# Reading a nanobody interface on a PRY1-like protein

The starting design is a 126-residue nanobody for which modelling finds no reliable position on its target, protein PRY1-like isoform X2 from Macrosiphini (possibly a single domain of it). All structures and binding effects here come from computation, with nothing measured.

Target: MALNDLSQNWANELAKRDVASHRPNNAYGENIYTIKSTEQVTELGIKAVNSWYNEIKYFDFQGSNDDMAASTKAFHFTQVIWKDSSELGVGASKSSKSGKLYVVCNYDPHGNIRSQFKDQVLQPSAGVP

Starting nanobody: EVQLLESGGGLVQAGDSLRLSCAASGRTDIIYAMGWFRQAPGKEREFVAAITWSGGRTYYADSVKGRFTISRDNAKNTVYLQMNSLKPEDTAIYYCAAISYGYGYDLDDPNAYNYWGQGTQVTVSS

Numbering runs sequentially along each chain, without an antibody scheme. Substitutions are always in the nanobody, mostly in its binding loops, the CDRs. Each mutant is built on and compared with the best design so far, called the reference.

## Thr28Ile and Ser54Asn

What happens with isoleucine in place of Thr28 and asparagine in place of Ser54?

Result: Predicted binding is stronger, and this mutant becomes the reference. A credible pose appears, with the backbone of Ile28 in CDR1 hydrogen-bonding to target Arg114 and Asn54 in CDR2 grazing target Ala70. Neither substitution can be credited alone.

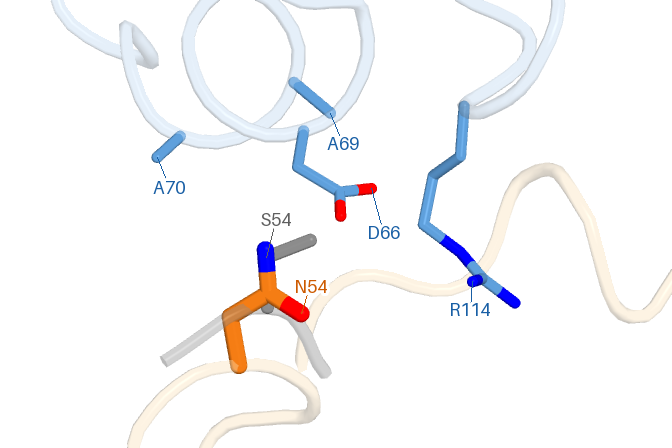
Asparagine in place of Ser54 near target Asp66, Ala69, Ala70 and Arg114, with the old side chain gray, the new one orange and the target's residues blue. In every panel, a dashed line is a polar contact in that particular model; the text goes by what most predictions agree on, which may be fewer bonds.

## Tyr32Trp and Asn111Ser

How about tryptophan in place of Tyr32 and serine in place of Asn111?

Result: The pair is computed to be very unfavorable, with no dependable pose. In the reference, Tyr32 lies against target Ala69, Phe75 and Arg114 and hydrogen-bonds to the target's Asn112 backbone, while Asn111 in CDR3 meets target Ser21. Tryptophan may be too bulky, though serine could also contribute.

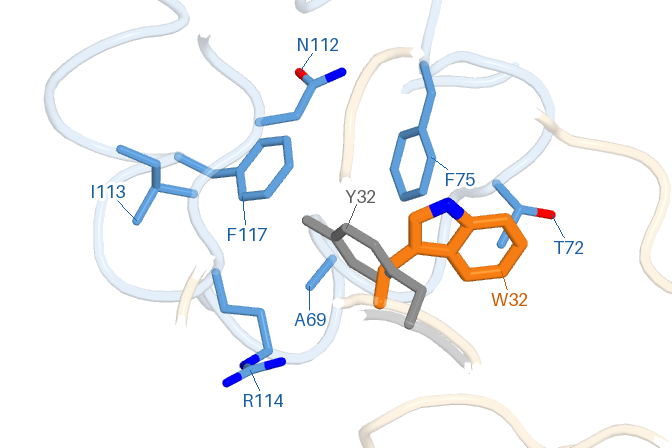
Tryptophan in place of Tyr32, with target Ala69, Phe75, Asn112 and Arg114.

## Arg27Pro, Gly104Asn and Asn111Thr

What follows from proline in place of Arg27, asparagine in place of Gly104 and threonine in place of Asn111?

Result: Predicted binding is far weaker, and the placement becomes uncertain. Arg27 only brushes target His110 and Ile113, and Gly104 target Thr72. Adding proline and removing glycine may strain the loops, and Asn111's fit against target Ser21 is also at stake.

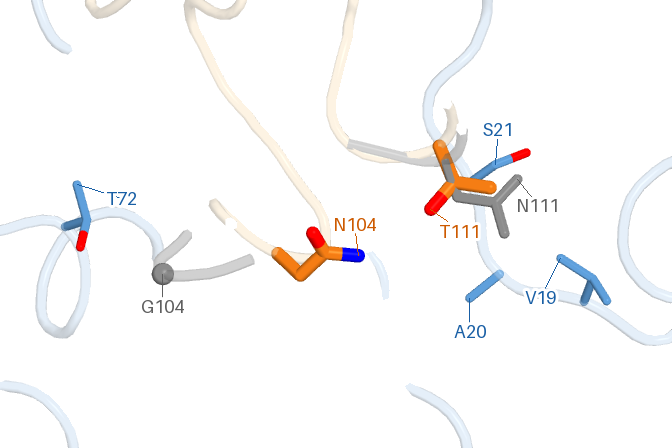
Threonine in place of Asn111 and asparagine in place of Gly104, with target Val19, Ala20, Ser21 and Thr72.

## Tyr101Leu and Tyr103Phe

How does CDR3 respond to leucine in place of Tyr101 and phenylalanine in place of Tyr103?

Result: The predicted effect is negative, and no clear pose remains. Both tyrosines rest on target His22 and hydrogen-bond to the target's backbone, Tyr101 at Tyr28 and Tyr103 at Glu30. Neither replacement has a hydroxyl, which may explain the loss.

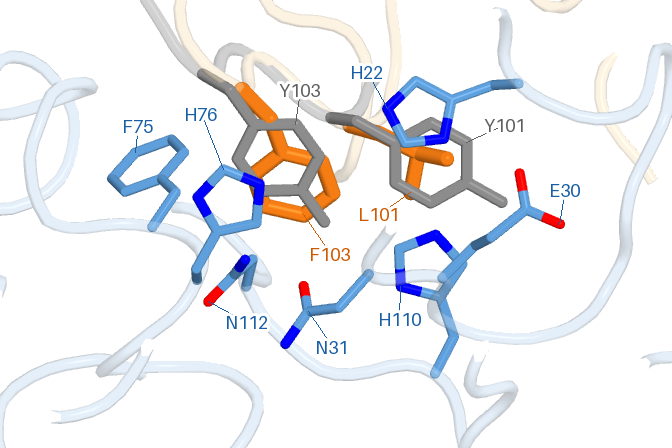
Phenylalanine in place of Tyr103 and leucine in place of Tyr101, with target His22, Glu30, His76 and His110.

## Asp29Ser

What does serine in place of Asp29 do?

Result: This mutant is far inferior by the score and lacks a reliable pose. Asp29 sits against target Ile113 and pairs backbone to backbone with target Arg114. Serine could make that bond too, so aspartate's shape or charge probably matters.

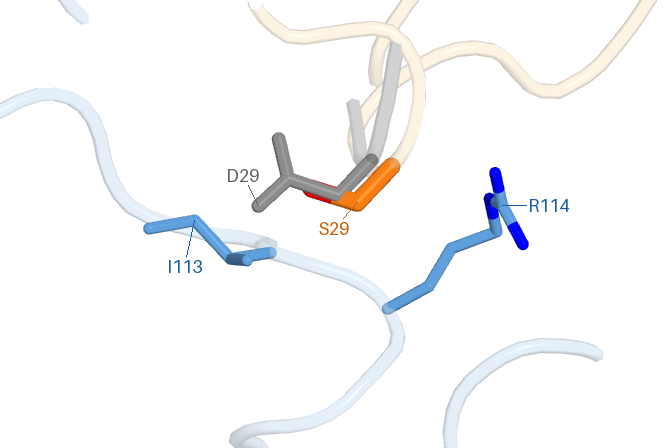
Serine in place of Asp29, laid onto the reference pose beside target Ile113 and Arg114.

## Tyr105Asp

And aspartate in place of Tyr105?

Result: The substitution is computed to be favorable and joins the reference. Neither residue touches the target consistently, so the effect seems indirect. Nanobody Tyr32 gains a hydrogen bond to the target's Arg114 backbone, and nanobody Tyr103 leaves target His76 to lie against target Thr72, bonding to it through its own backbone.

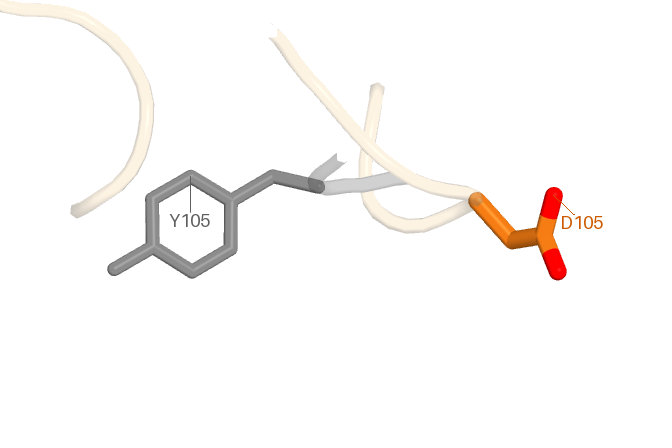
Aspartate in place of Tyr105, with the old binder laid onto the new pose and no target residue close enough to draw.

## Ile28Thr and Tyr103Asp

What comes of threonine in place of Ile28 and aspartate in place of Tyr103?

Result: Predicted binding is essentially unchanged, so the reference stays. Thr28 keeps the backbone bond to target Arg114. Asp103 trades target Thr72 for hydrogen bonds to target His22 and His76, natural partners for a carboxylate. Nanobody Tyr32 loses its bond to target Arg114, so gains and losses may cancel.

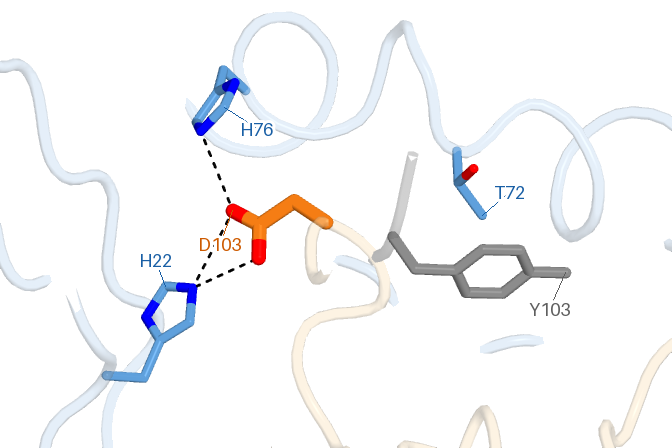
Aspartate in place of Tyr103, with target His22, Thr72 and His76.

## Tyr32Lys and Gly102Thr

How do lysine in place of Tyr32 and threonine in place of Gly102 fare?

Result: The predicted effect is strongly negative, with no settled pose. Lysine lacks the ring that lies against target Phe75 and brings positive charge near target Arg114. Threonine might also crowd the spot where Gly102 skims target Thr72 and Phe75.

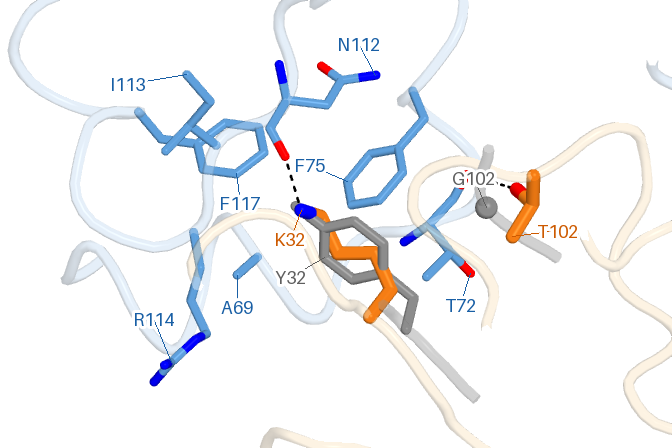
Lysine in place of Tyr32 and threonine in place of Gly102, with target Thr72, Phe75, Asn112 and Arg114.

## Asn114His

What changes with histidine in place of Asn114 in CDR3?

Result: Predicted binding is much weaker. Like asparagine, histidine touches target His22 and pairs with the target's Asn25 backbone. Nanobody Tyr101 loses a hydrogen bond to target Asn26, but the contacts hardly explain so large a drop.

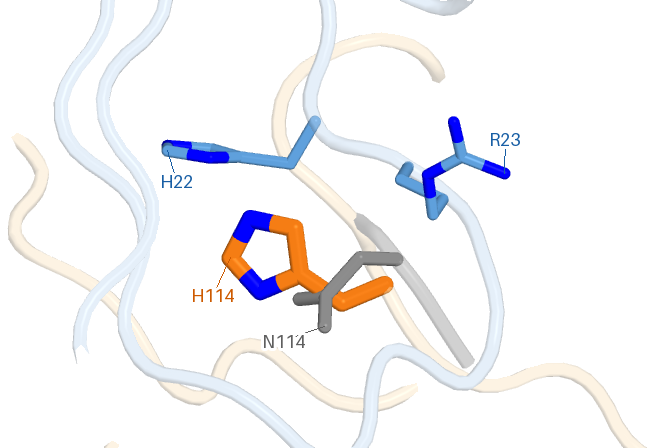
Histidine in place of Asn114, with target His22 and Arg23.

## Tyr32Arg

What about arginine in place of Tyr32?

Result: This is computed to be highly unfavorable, and the model cannot place the nanobody with confidence. The single substitution suggests that a flexible, positive side chain cannot match tyrosine's packing and hydrogen bonds around target Phe75, Asn112 and Arg114.

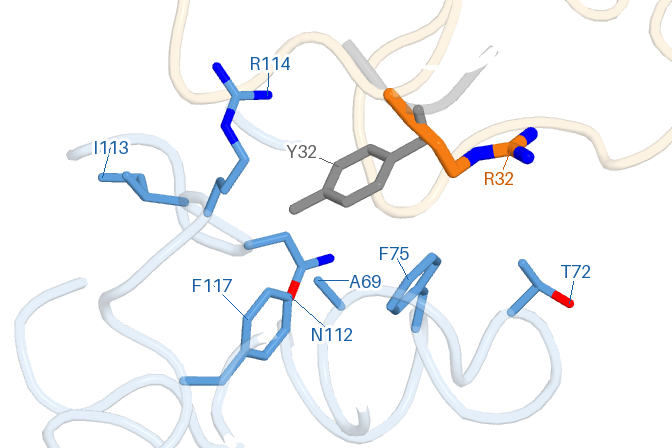
Arginine in place of Tyr32, with target Phe75, Asn112, Arg114 and Phe117.

## Asp29Glu, Tyr101Leu and Asn111Tyr

Where do glutamate in place of Asp29, leucine in place of Tyr101 and tyrosine in place of Asn111 lead?

Result: By the score, the mutant is greatly inferior. Glu29 gains a hydrogen bond to target Ser115 but leaves target Ile113, and Tyr111 reaches target Val19. Leu101 moves to the patch around target Phe75, which nanobody Tyr32 no longer touches, while nanobody Tyr103 takes over Tyr101's hydrogen bonds. This reshuffling apparently fits poorly.

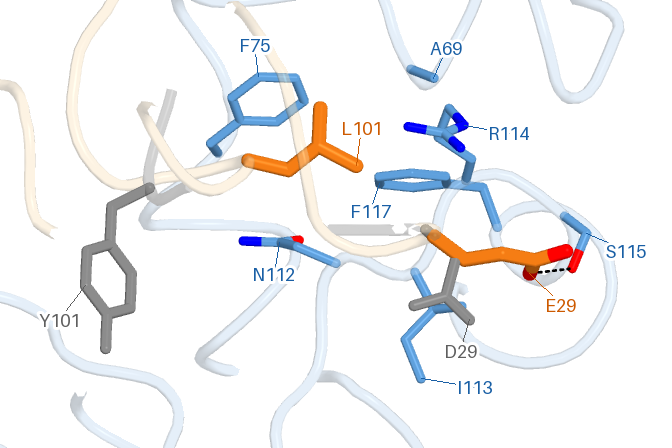
Leucine in place of Tyr101 and glutamate in place of Asp29, with target Phe75, Ile113, Arg114 and Ser115.

## Ile28Leu, Tyr103Glu and Asn114Leu

What results from leucine in place of Ile28, glutamate in place of Tyr103 and leucine in place of Asn114?

Result: Predicted binding is far weaker, without a trustworthy pose. The original residues meet target Arg114, Thr72 and His22, respectively, and all three hydrogen-bond through their backbones. Side-chain fit may matter even there, but the cause cannot be isolated.

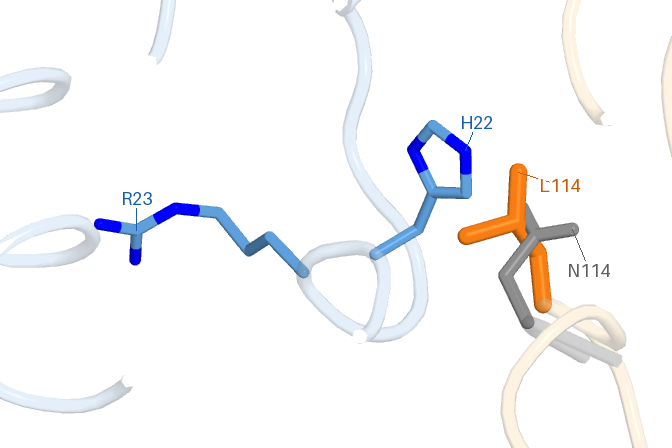
Leucine in place of Asn114, with target His22 and Arg23.

## Ile30Leu and Tyr115Asn

What is the effect of leucine in place of Ile30 and asparagine in place of Tyr115?

Result: The predicted effect is sharply negative, and the pose becomes unreliable. Ile30 nestles against target His110 and Ile113, while Tyr115 covers target Asn25 and bonds to the target's Asn26 backbone. Leucine's different branching or asparagine's shorter reach could be responsible.

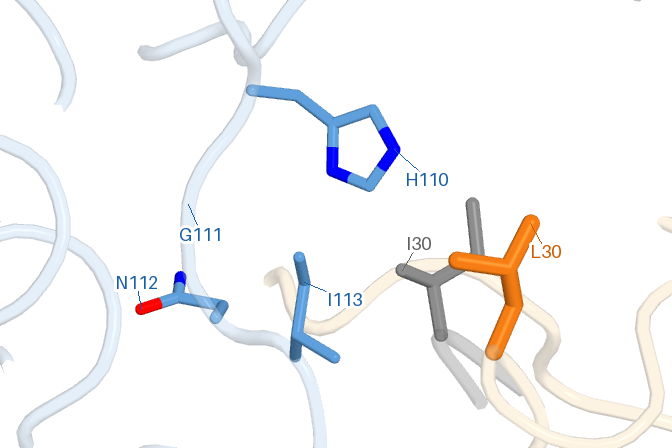
Leucine in place of Ile30, with target His110, Gly111, Asn112 and Ile113.

## Tyr101His and Tyr115Arg

How do histidine in place of Tyr101 and arginine in place of Tyr115 compare?

Result: Together they are computed to be very unfavorable. Arg115 preserves tyrosine's contacts, but His101 exchanges packing on target His22, Gly29, Glu30 and His110, along with tyrosine's hydrogen bonds, for a bond to the target's Glu30 backbone. The smaller ring is the likelier cause, though untested alone.

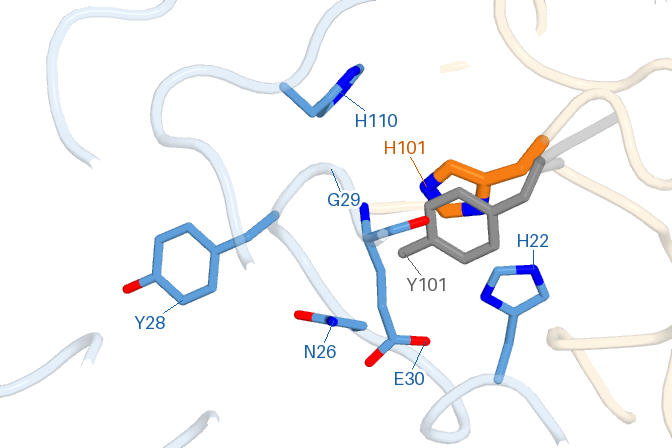
Histidine in place of Tyr101, with target His22, Asn26, Tyr28, Glu30 and His110.

## Ile28Phe and Ser100Arg

What happens with phenylalanine in place of Ile28 and arginine in place of Ser100?

Result: The mutant scores as far inferior. Phe28 keeps the backbone bond to target Arg114. Where serine just grazes target His110, Arg100 leans on it and bonds to the target's backbone at Asn26 and Tyr28. However, the pose shifts and nanobody Tyr101 takes over from Tyr32 at target Ala69, Phe75 and Asn112, apparently a costly exchange.

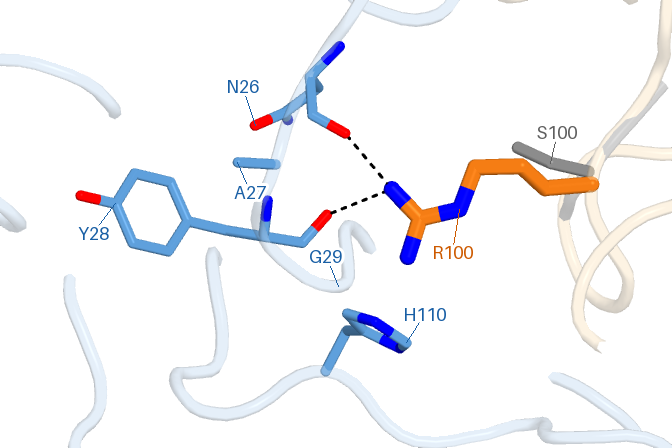
Arginine in place of Ser100, with target Asn26, Tyr28 and His110.

## Asn54Asp and Tyr103Lys

What about aspartate in place of Asn54 and lysine in place of Tyr103?

Result: Predicted binding is much weaker. Asp54 loses a faint contact with target Ala70, and Lys103 only skims target Thr72, without tyrosine's packing or backbone bond. Lysine may suit this histidine-lined region poorly, though both substitutions could contribute.

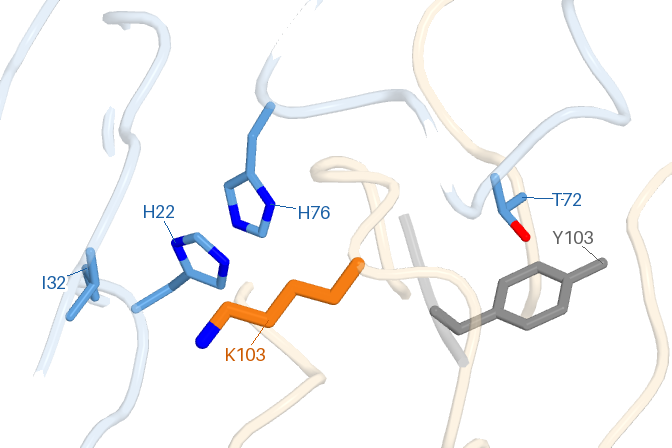
Lysine in place of Tyr103, with target His22, Thr72 and His76.

## Thr52Phe, Ile99Asp and Tyr103Asp

What comes of phenylalanine in place of Thr52, with aspartate in place of both Ile99 and Tyr103?

Result: The predicted effect is positive, and all three enter the reference. Phe52 reaches target Ala70 and Thr72, where threonine makes no lasting contact. Asp103 again engages target His22 and His76, nanobody Tyr32 again loses its bond to target Arg114, and position 99 stays out of steady contact. The new ring plausibly helps, but no mutant isolates it.

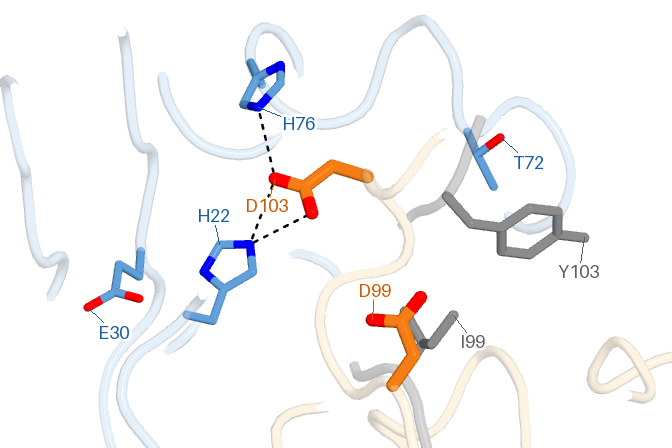
Aspartate in place of both Tyr103 and Ile99, with target His22, Glu30, Thr72 and His76.

## Asp29Gln, Tyr32Thr and Asn114Gln

How do glutamine in place of Asp29, threonine in place of Tyr32 and glutamine in place of Asn114 fare?

Result: The combination is inferior by the score. Gln29 keeps aspartate's contacts, and Gln114 adds a backbone bond to target Asn25. Thr32 touches target Thr72 and Phe75 but loses target Asn112, Arg114 and Phe117, which may account for the decline.

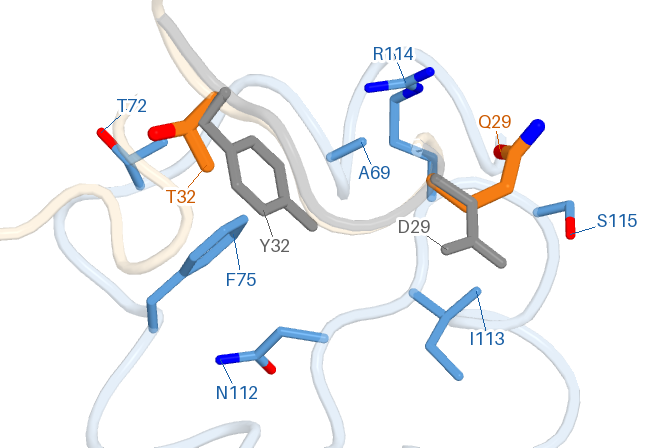
Threonine in place of Tyr32 and glutamine in place of Asp29, with target Thr72, Phe75, Ile113 and Arg114.

## What this target wants

The best design carries Ile28, Phe52, Asn54, Asp99, Asp103 and Asp105. Its interface is modelled with confidence, and its predicted binding is far stronger than the starting design's.

Final nanobody: EVQLLESGGGLVQAGDSLRLSCAASGRIDIIYAMGWFRQAPGKEREFVAAIFWNGGRTYYADSVKGRFTISRDNAKNTVYLQMNSLKPEDTAIYYCAADSYGDGDDLDDPNAYNYWGQGTQVTVSS

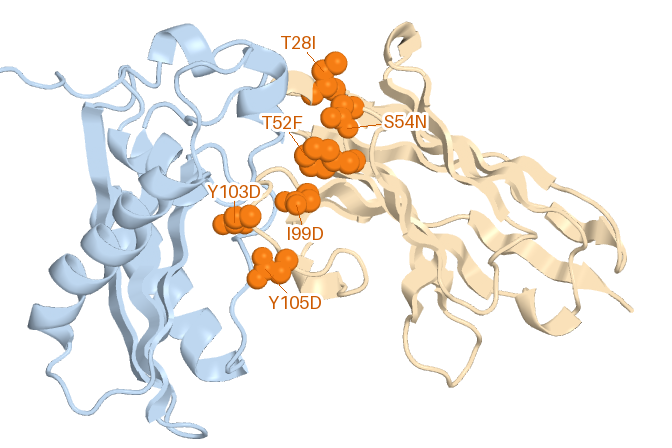
The final complex, with the target pale blue, the binder pale orange and side chains that differ from the start as orange spheres.

The predictions favor a CDR1 whose backbone bonds to target Arg114 from positions 28, 29 and 31, with Asp29 and Ile30 against target Ile113 and Tyr32 against target Phe75 and Phe117. In CDR2, they favor aromatic Phe52 and Trp53 on the target's helix around Ala69 and Ala70.

In CDR3, they favor Tyr101 spanning target His22 and His110, Asn111 at target Ser21, Asn114 at target His22 and Tyr115 at target Asn25. Aspartate suits position 103, between target His22 and His76, and also position 105, outside the contact surface.

The models argue against serine at 29, arginine at 32 and histidine at 114, each tested alone. More broadly, every mutant replacing nanobody Tyr32 or Tyr101 has weaker predicted binding, so avoid replacing or displacing those rings, even for new hydrogen bonds.